The starting design was a helical minibinder of 85 residues, modelled with its second helix lying across the helices of its target, a DUF2605 domain-containing protein from Cyanophyceae. The structures and outcomes described here all came from computation and have not been checked by experiment.

Target sequence: MNNSAFPDAEVLKNIFEPLLEDFEYWFGRSLVLLEEEELDFMTDIQKHDLITRVKDTLQAVQTVKMMYKLSGEQVGIEVQALMPWHNLMMECQSVGMRFRQSQAS

Starting binder: MEEFVKRLLEKLAELAESGEDDPDSFRWVWFLLTTAVLYLLEELKDDDDEEVPPEALRRFRRVIKNIDSYEDIIDAVKEILEELQ

Folding the sequences together gives this model.
Amino acid sequence: MNNSAFPDAEVLKNIFEPLLEDFEYWFGRSLVLLEEEELDFMTDIQKHDLITRVKDTLQAVQTVKMMYKLSGEQVGIEVQALMPWHNLMMECQSVGMRFRQSQAS
Amino acid sequence: MEEFVKRLLEKLAELAESGEDDPDSFRWVWFLLTTAVLYLLEELKDDDDEEVPPEALRRFRRVIKNIDSYEDIIDAVKEILEELQ
Repeated sequence: MNNSAFPDAEVLKNIFEPLLEDFEYWFGRSLVLLEEEELDFMTDIQKHDLITRVKDTLQAVQTVKMMYKLSGEQVGIEVQALMPWHNLMMECQSVGMRFRQSQAS
Repeated sequence: MEEFVKRLLEKLAELAESGEDDPDSFRWVWFLLTTAVLYLLEELKDDDDEEVPPEALRRFRRVIKNIDSYEDIIDAVKEILEELQ
């Protein structure tokens, strides 16, 4: 069988690594917003649920980053695993937009 | 997967057309483009060796490498969507 069981190193370094950094950055900013600002358009239950999901997902992102670095940049993940991360990020982006609109008045 | 990428690219084009000149707005649109490219590259991988065909890698890397503006992103989206036809 082949010796390249992991994703192409150039893809990982040029695309996947920056993508992980961006997920971490945007989820981190989302948590700050969710935990530190008053979001009068969300119930406490909605806010708690979103915070929990973001914290869990951020931990998963950070775990993948760590595995990537520890493996000598040889670890990849299934793209299917990124879809839930992306969908959550779009949800957080929507909350951020509503918050900014509420501040513009 | 292909339908998800098309929706992502359409959203990306909308954001780029109305894009604001602040660094975070551009970083967000760049993030969406890199996500779309990653999804496409994954679809091209052979399950046995998990390698992307070299010419596809060069093509998409070239598209991403030349992006310095929202107009470059719009052009990249058009190129990628044409390839998905």

On that second helix, Asp24 and Arg27 formed salt bridges with the target's Arg29 and Asp22. Trp28, Phe31, Leu38 and Tyr39 followed, covering a largely nonpolar stretch that included the target's Trp26, Met89, Leu19 and Leu82. The binder's first helix rested against the target's Met83 and His86, and its third against Glu10, Val11 and Ile15. This design served as the current lead until a variant surpassed it.

In the first trial, the W28N+F31R variant was predicted to associate with the target less readily than the current lead. Trp28 had lain against the target's Trp26, Met89, Met90 and Gln93, and Phe31 among Leu19, Asp22, Phe23, Trp26 and Met89. The variant could not be placed reliably. Polar side chains were probably poor substitutes for rings on this greasy surface, though the two edits could not be judged separately.

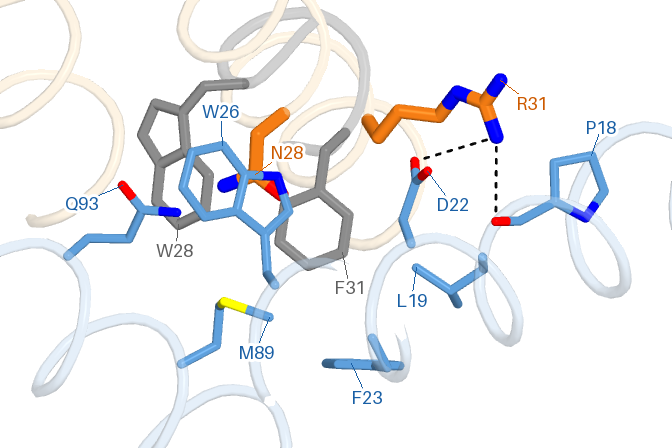
F31R and W28N near the target's Leu19, Trp26 and Met89, with old side chains in gray, new ones in orange and target residues in blue. Only one of the repeated predictions is pictured each time, with dashes for its possible hydrogen bonds; the description keeps to bonds found in a majority of the models.

As a result of L38I+K45F, predicted affinity fell, and the model found no dependable binding mode. Leu38 had touched the target's Ile15, Leu19 and Leu82, whereas Lys45, in a loop, only grazed Pro7. Isoleucine branches closer to the backbone than leucine and may have fitted less well, but the new phenylalanine could also have been responsible.

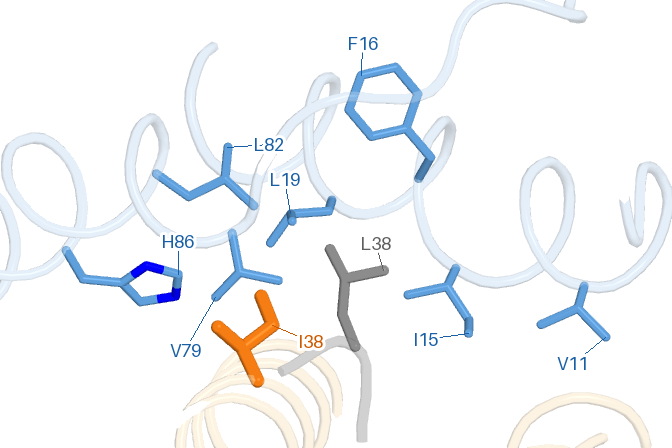
L38I beside the target's Ile15, Leu19 and Leu82.

The computed outcome of Y39R was a loss of binding. Tyr39 had rested on the target's Val79, Leu82 and Met83 and made a hydrogen bond to the Met83 backbone. With arginine, the arrangement of the complex became uncertain, suggesting that a flexible, charged side chain could not stand in for a ring on this nonpolar patch.

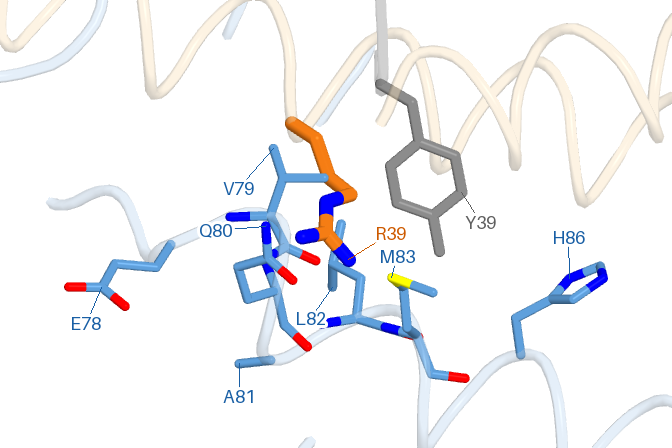
Y39R, laid onto the earlier design's pose, near the target's Val79, Leu82 and Met83.

Carrying F31L+Y39W, the design was expected to be a weaker binder than the current lead, and no clear complex emerged. Both positions stayed hydrophobic, but one shrank beside the target's Phe23 and Trp26 while the other grew beside Val79 and Met83. Shape therefore seemed to matter as well as hydrophobicity, at one site or both.

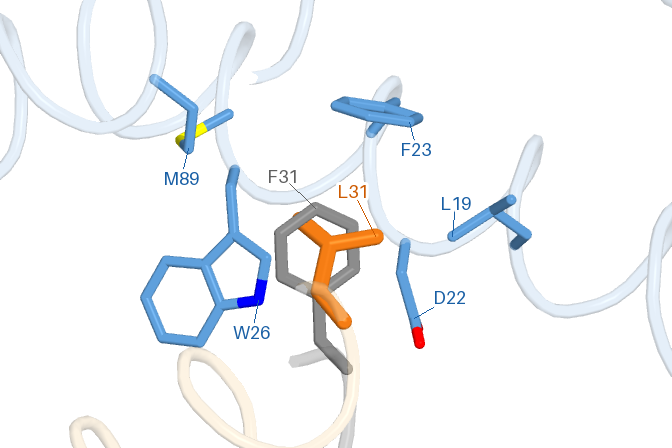
F31L among the target's Leu19, Phe23, Trp26 and Met89.

The binder with Y39F+D47A was predicted to outbind the current lead, and replaced it. Phe39 kept the contacts with the target's Val79, Leu82 and Met83 while giving up the hydrogen bond, which was apparently dispensable. Position 47, in a loop, had no persistent contact before or after, and the binder's Leu57 lost touch with the target's Val11. The contacts offered no clear reason for the gain, and neither edit could take sole credit.

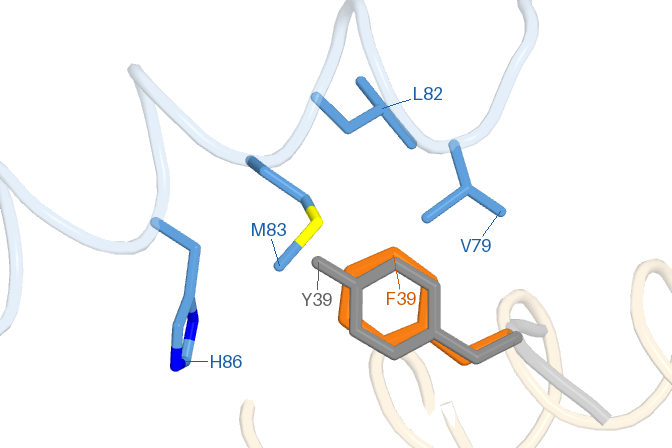
Y39F against the target's Val79, Leu82 and Met83.

Introducing L41R+K45R+K65D brought a decline in modelled binding and left the docking unresolved. Leu41 had brushed the target's Val11, and Lys45 its Ala5 and Phe6. Lys65, on the third helix, had formed a salt bridge with the target's Asp8. Reversing that charge may have turned attraction into repulsion, although the arginines could have contributed too.

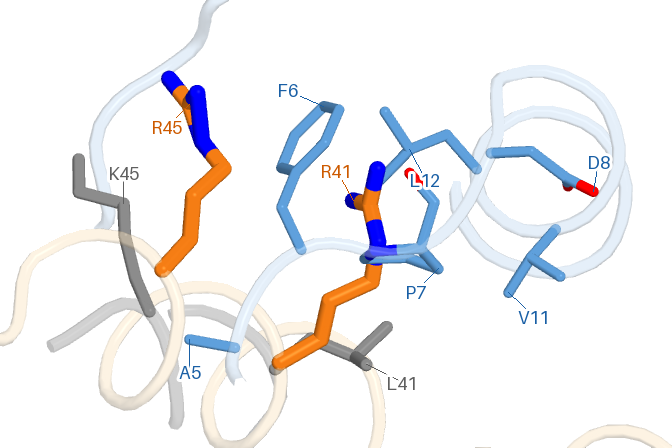
K45R and L41R, laid onto the earlier design's pose, near the target's Ala5, Phe6 and Val11.

The target was predicted to bind the L8F+I67L variant less readily than the current lead. Leu8, on the first helix, had only skimmed the target's His86, and Ile67, in a loop, its Asn14 and Ile15. Such faint contacts did not explain why the variant lacked a trustworthy placement. The edits may have disturbed the binder's own core.

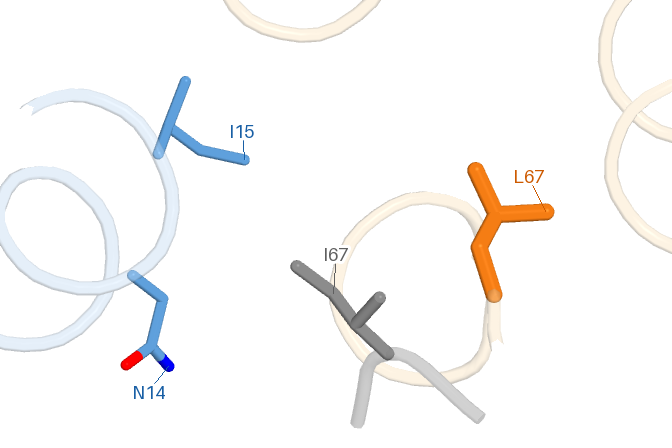
I67L, laid onto the earlier design's pose, beside the target's Asn14 and Ile15.

With L44R+K65L, computed affinity was again reduced, and the binding mode was indeterminate. Leu44 had made no lasting contact with the target, while leucine at 65 could not maintain the salt bridge to the target's Asp8. Both variants that removed Lys65 had now fared worse, consistent with a useful positive charge there, though neither changed it alone.

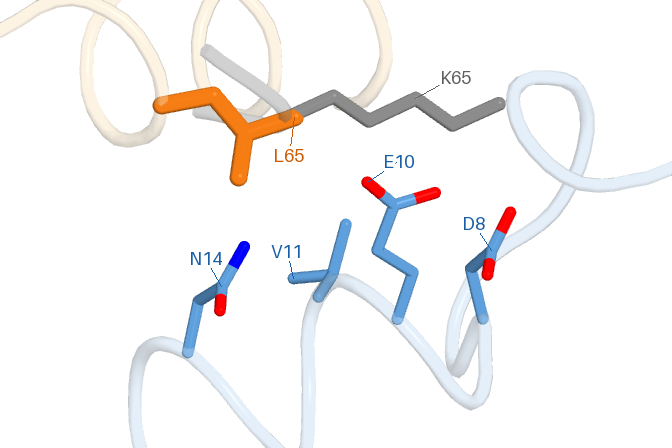
K65L near the target's Asp8, Glu10 and Asn14.

The predicted outcome of T34R was a gain in binding, and this variant became the current lead. Thr34, on the second helix, had scarcely reached the target's Ile15 and Leu19. Arginine lay along Ile15, Pro18 and Leu19 and made a hydrogen bond to the backbone of Asn14. Its long aliphatic stem and polar tip probably let it satisfy both kinds of partner. The binder's third helix also engaged further, with Ile64 meeting the target's Asn14 and Ile15, and Lys65 its Glu10.

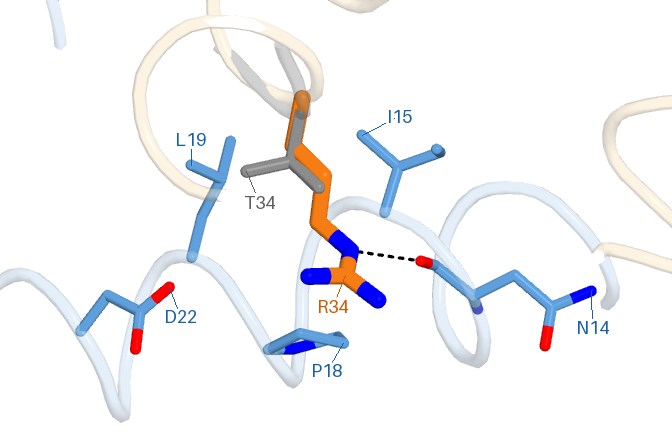
T34R alongside the target's Asn14, Ile15, Pro18 and Leu19.

Carrying F31Y, the design was expected to bind about as well as the current lead, and Phe31 was retained. Tyrosine kept the contacts with the target's Leu19, Asp22, Phe23 and Met89, and exchanged the one with Trp26 for contact and a hydrogen bond with His86. The new bond may merely have offset the lost packing and the cost of removing water from a hydroxyl.

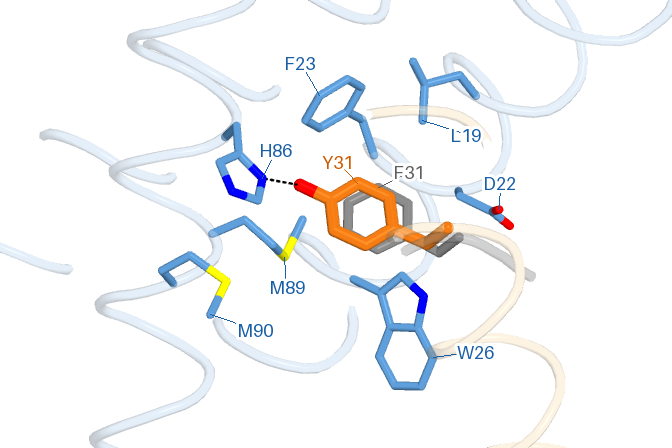
F31Y among the target's Leu19, Phe23, Trp26, His86 and Met89.

The binder with R27K+W28F+K45A fell far short of the current lead in predicted binding and had no well-defined position on the target. Arg27 had paired with the target's Asp22 while lying against Tyr25 and Trp26. Lysine kept the charge but lacked the flat guanidinium group that suits aromatic neighbours. The smaller ring at 28, also beside Trp26, and the shortening of Lys45, by then without a regular target contact, made the cause hard to assign.

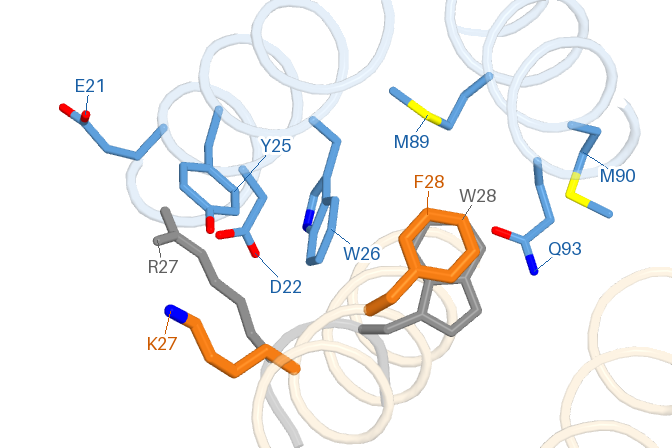
W28F and R27K around the target's Asp22, Tyr25, Trp26 and Met89.

Introducing R27Y+F31L produced a steep decline in modelled binding, again without a credible complex. Tyrosine could not reproduce the salt bridge to the target's Asp22, and leucine removed the ring from between its Leu19, Phe23 and Trp26. Either change, or both, could have accounted for the drop.

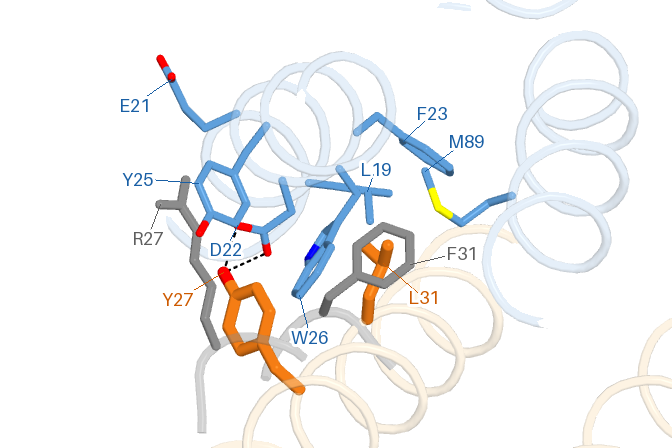
F31L and R27Y near the target's Asp22, Phe23, Tyr25 and Trp26.

The F31N variant was predicted to associate far less readily than the current lead, and its placement was uncertain. Here position 31 changed alone. A short amide presumably could not cover the target's Leu19, Phe23, Trp26 and Met89 as the ring had. Together with the tolerance of tyrosine and the losses in variants bearing leucine or arginine, this pointed to a need for an aromatic side chain.

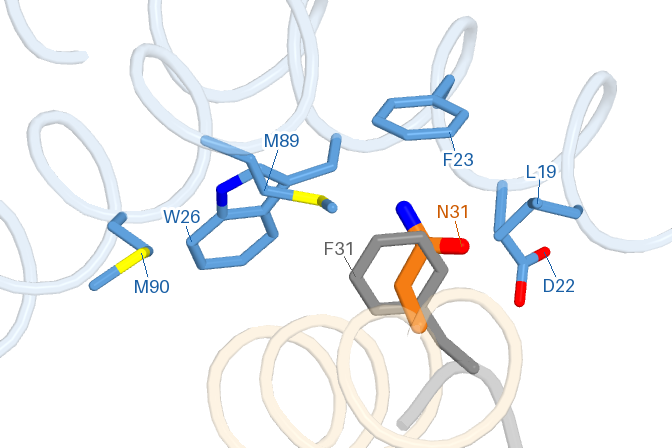
F31N facing the target's Leu19, Phe23, Trp26 and Met89.

As a result of W28F+E42D+R61I, predicted affinity rose, and all three edits passed into the current lead. Phe28 kept the target's Trp26, Met89 and Gln93 but not Met90, and Asp42 added Phe6 to the existing contact with Val79. Arg61 had by then only a glancing contact with the target's Asp8, whereas Ile61 settled against Glu10, Val11 and Ile15. Elsewhere the binder's first helix regained its hold on Met83 and His86, while Leu38 left Leu82.

The new nonpolar packing at 61 was a plausible source of the gain, but it was not isolated. Phenylalanine at 28 was evidently acceptable, which shifted suspicion for the R27K+W28F+K45A result toward the other two edits.

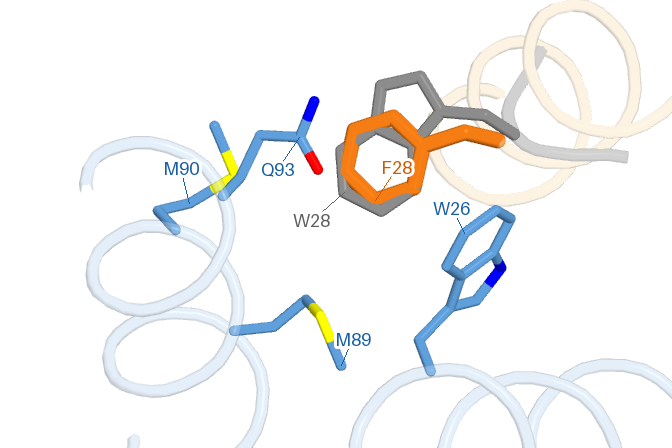
W28F beside the target's Trp26, Met89, Met90 and Gln93.

The computed outcome of R34H+E50D+L57F was a large loss of binding. His34 touched only the target's Leu19, giving up arginine's contacts with Ile15 and Pro18, its hydrogen bond to the Asn14 backbone and a salt bridge it had by then formed with Asp22. The binder also lost a marginal contact from position 50 to the target's Ser4, and the one from position 57 to Asp8. Histidine's shorter reach was the likeliest cause, though the other edits may have added to it.

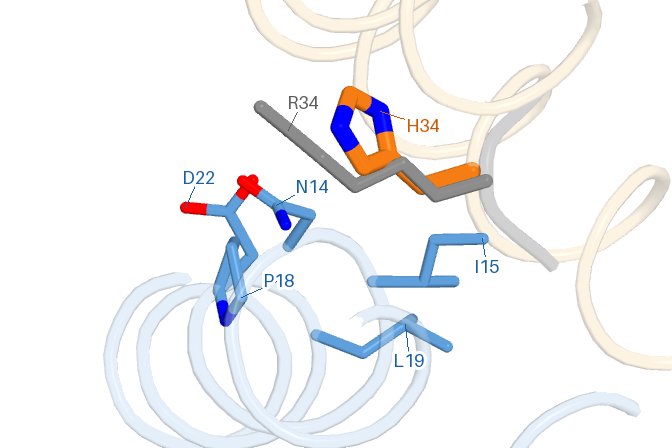
R34H near the target's Asn14, Ile15, Pro18, Leu19 and Asp22.

Carrying F28I+L38P+L41N, the design was expected to be a much weaker binder than the current lead, and no convincing complex formed in the model. Phe28 had lain on the target's Trp26 and Met89, Leu38 on Phe6, Ile15, Leu19 and Val79, and Leu41 on Phe6. Besides reducing this nonpolar cover, the edits placed a proline within the main binding helix, which it may have distorted.

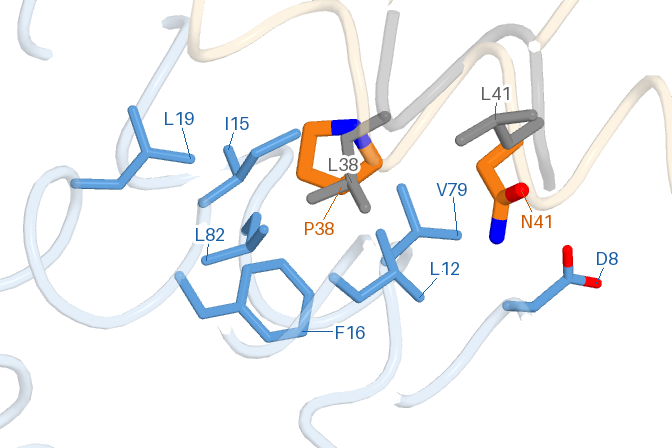
L38P and L41N near the target's Leu12, Ile15, Leu19 and Val79.

The binder with T35I was predicted to outbind the current lead, and succeeded it. Thr35 had sat at the fringe of the target's Leu19 and His86, while isoleucine made firm contact with Leu19. Exchanging a hydroxyl for a longer hydrocarbon branch probably completed the packing around a leucine already flanked by the binder's Phe31, Arg34 and Leu38.

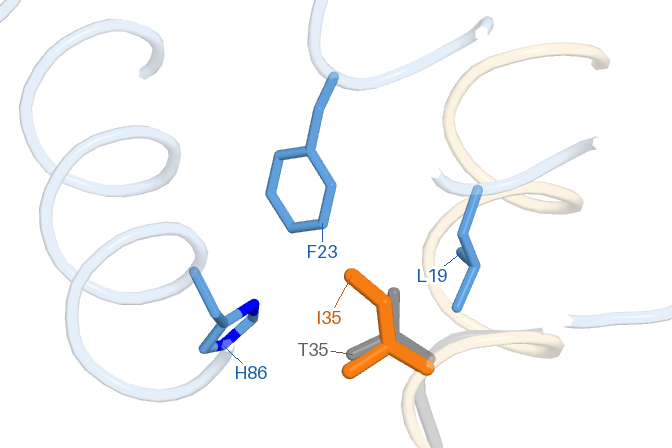
T35I beside the target's Leu19, Phe23 and His86.

Introducing R27F lowered modelled binding, so Arg27 stayed. Phenylalanine lost the salt bridge to the target's Asp22 and the contact with Tyr25, and hardly met Trp26. The binder's Arg34 paired with Asp22 but let go of the Asn14 backbone, while Asp24 lost its hydrogen bond to Tyr25 and Phe31 its contact with Met89. New contacts from Leu32 to the target's Met90 and from Leu57 to Val11 did not compensate. With the lysine and tyrosine variants, this suggested that the site favored arginine's combination of charge, reach and flatness.

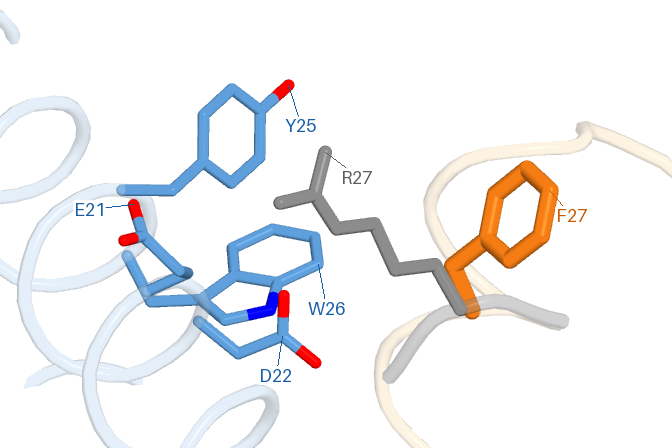
R27F near the target's Asp22, Tyr25 and Trp26.

The best design overall carried W28F+T34R+T35I+Y39F+E42D+D47A+R61I. It was predicted to bind far better than the starting design, and its interface was modelled with confidence.

Final binder: MEEFVKRLLEKLAELAESGEDDPDSFRFVWFLLRIAVLFLLDELKDADDEEVPPEALRRFIRVIKNIDSYEDIIDAVKEILEELQ

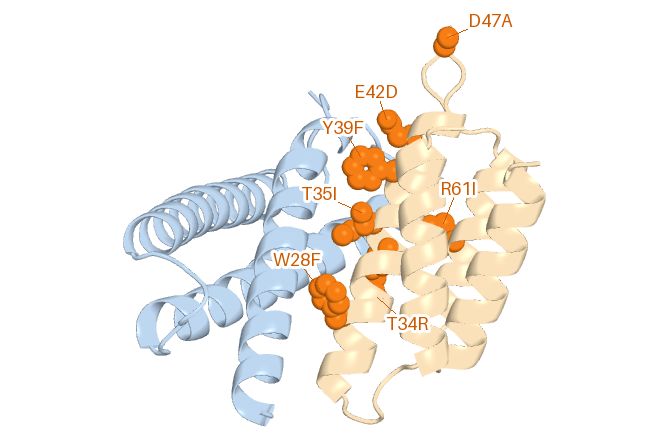
The whole final complex, with the target in pale blue, the binder in pale orange and side chains that differ from the start as orange spheres.

For this target, the predictions favored a binder whose second helix presented a nonpolar face supported by well-placed arginines. Position 31 needed a phenylalanine or tyrosine ring against the target's Leu19, Phe23 and Met89. Rings also suited position 28, beside Trp26, and position 39, over Val79, Leu82 and Met83, where phenylalanine sufficed. Isoleucine at 35 and leucine at 38 covered Leu19, and isoleucine at 61, tested only with other edits, met Val11 and Ile15. Arginine was preferred at 27, to pair with the target's Asp22 beside Tyr25 and Trp26, and at 34, to cross Pro18 and reach the Asn14 backbone. Lysine at 65 appeared worth keeping near the target's Asp8 and Glu10.

The predictions argued against a small polar residue at 31, a positive charge at 39 and a ring in place of Arg27. Less directly, they discouraged shortening Arg34, removing the charge at 65 or putting proline in the binding helix. Both single edits that improved predicted binding replaced a threonine at the edge of contact with a side chain long enough to reach the target's surface around Leu19.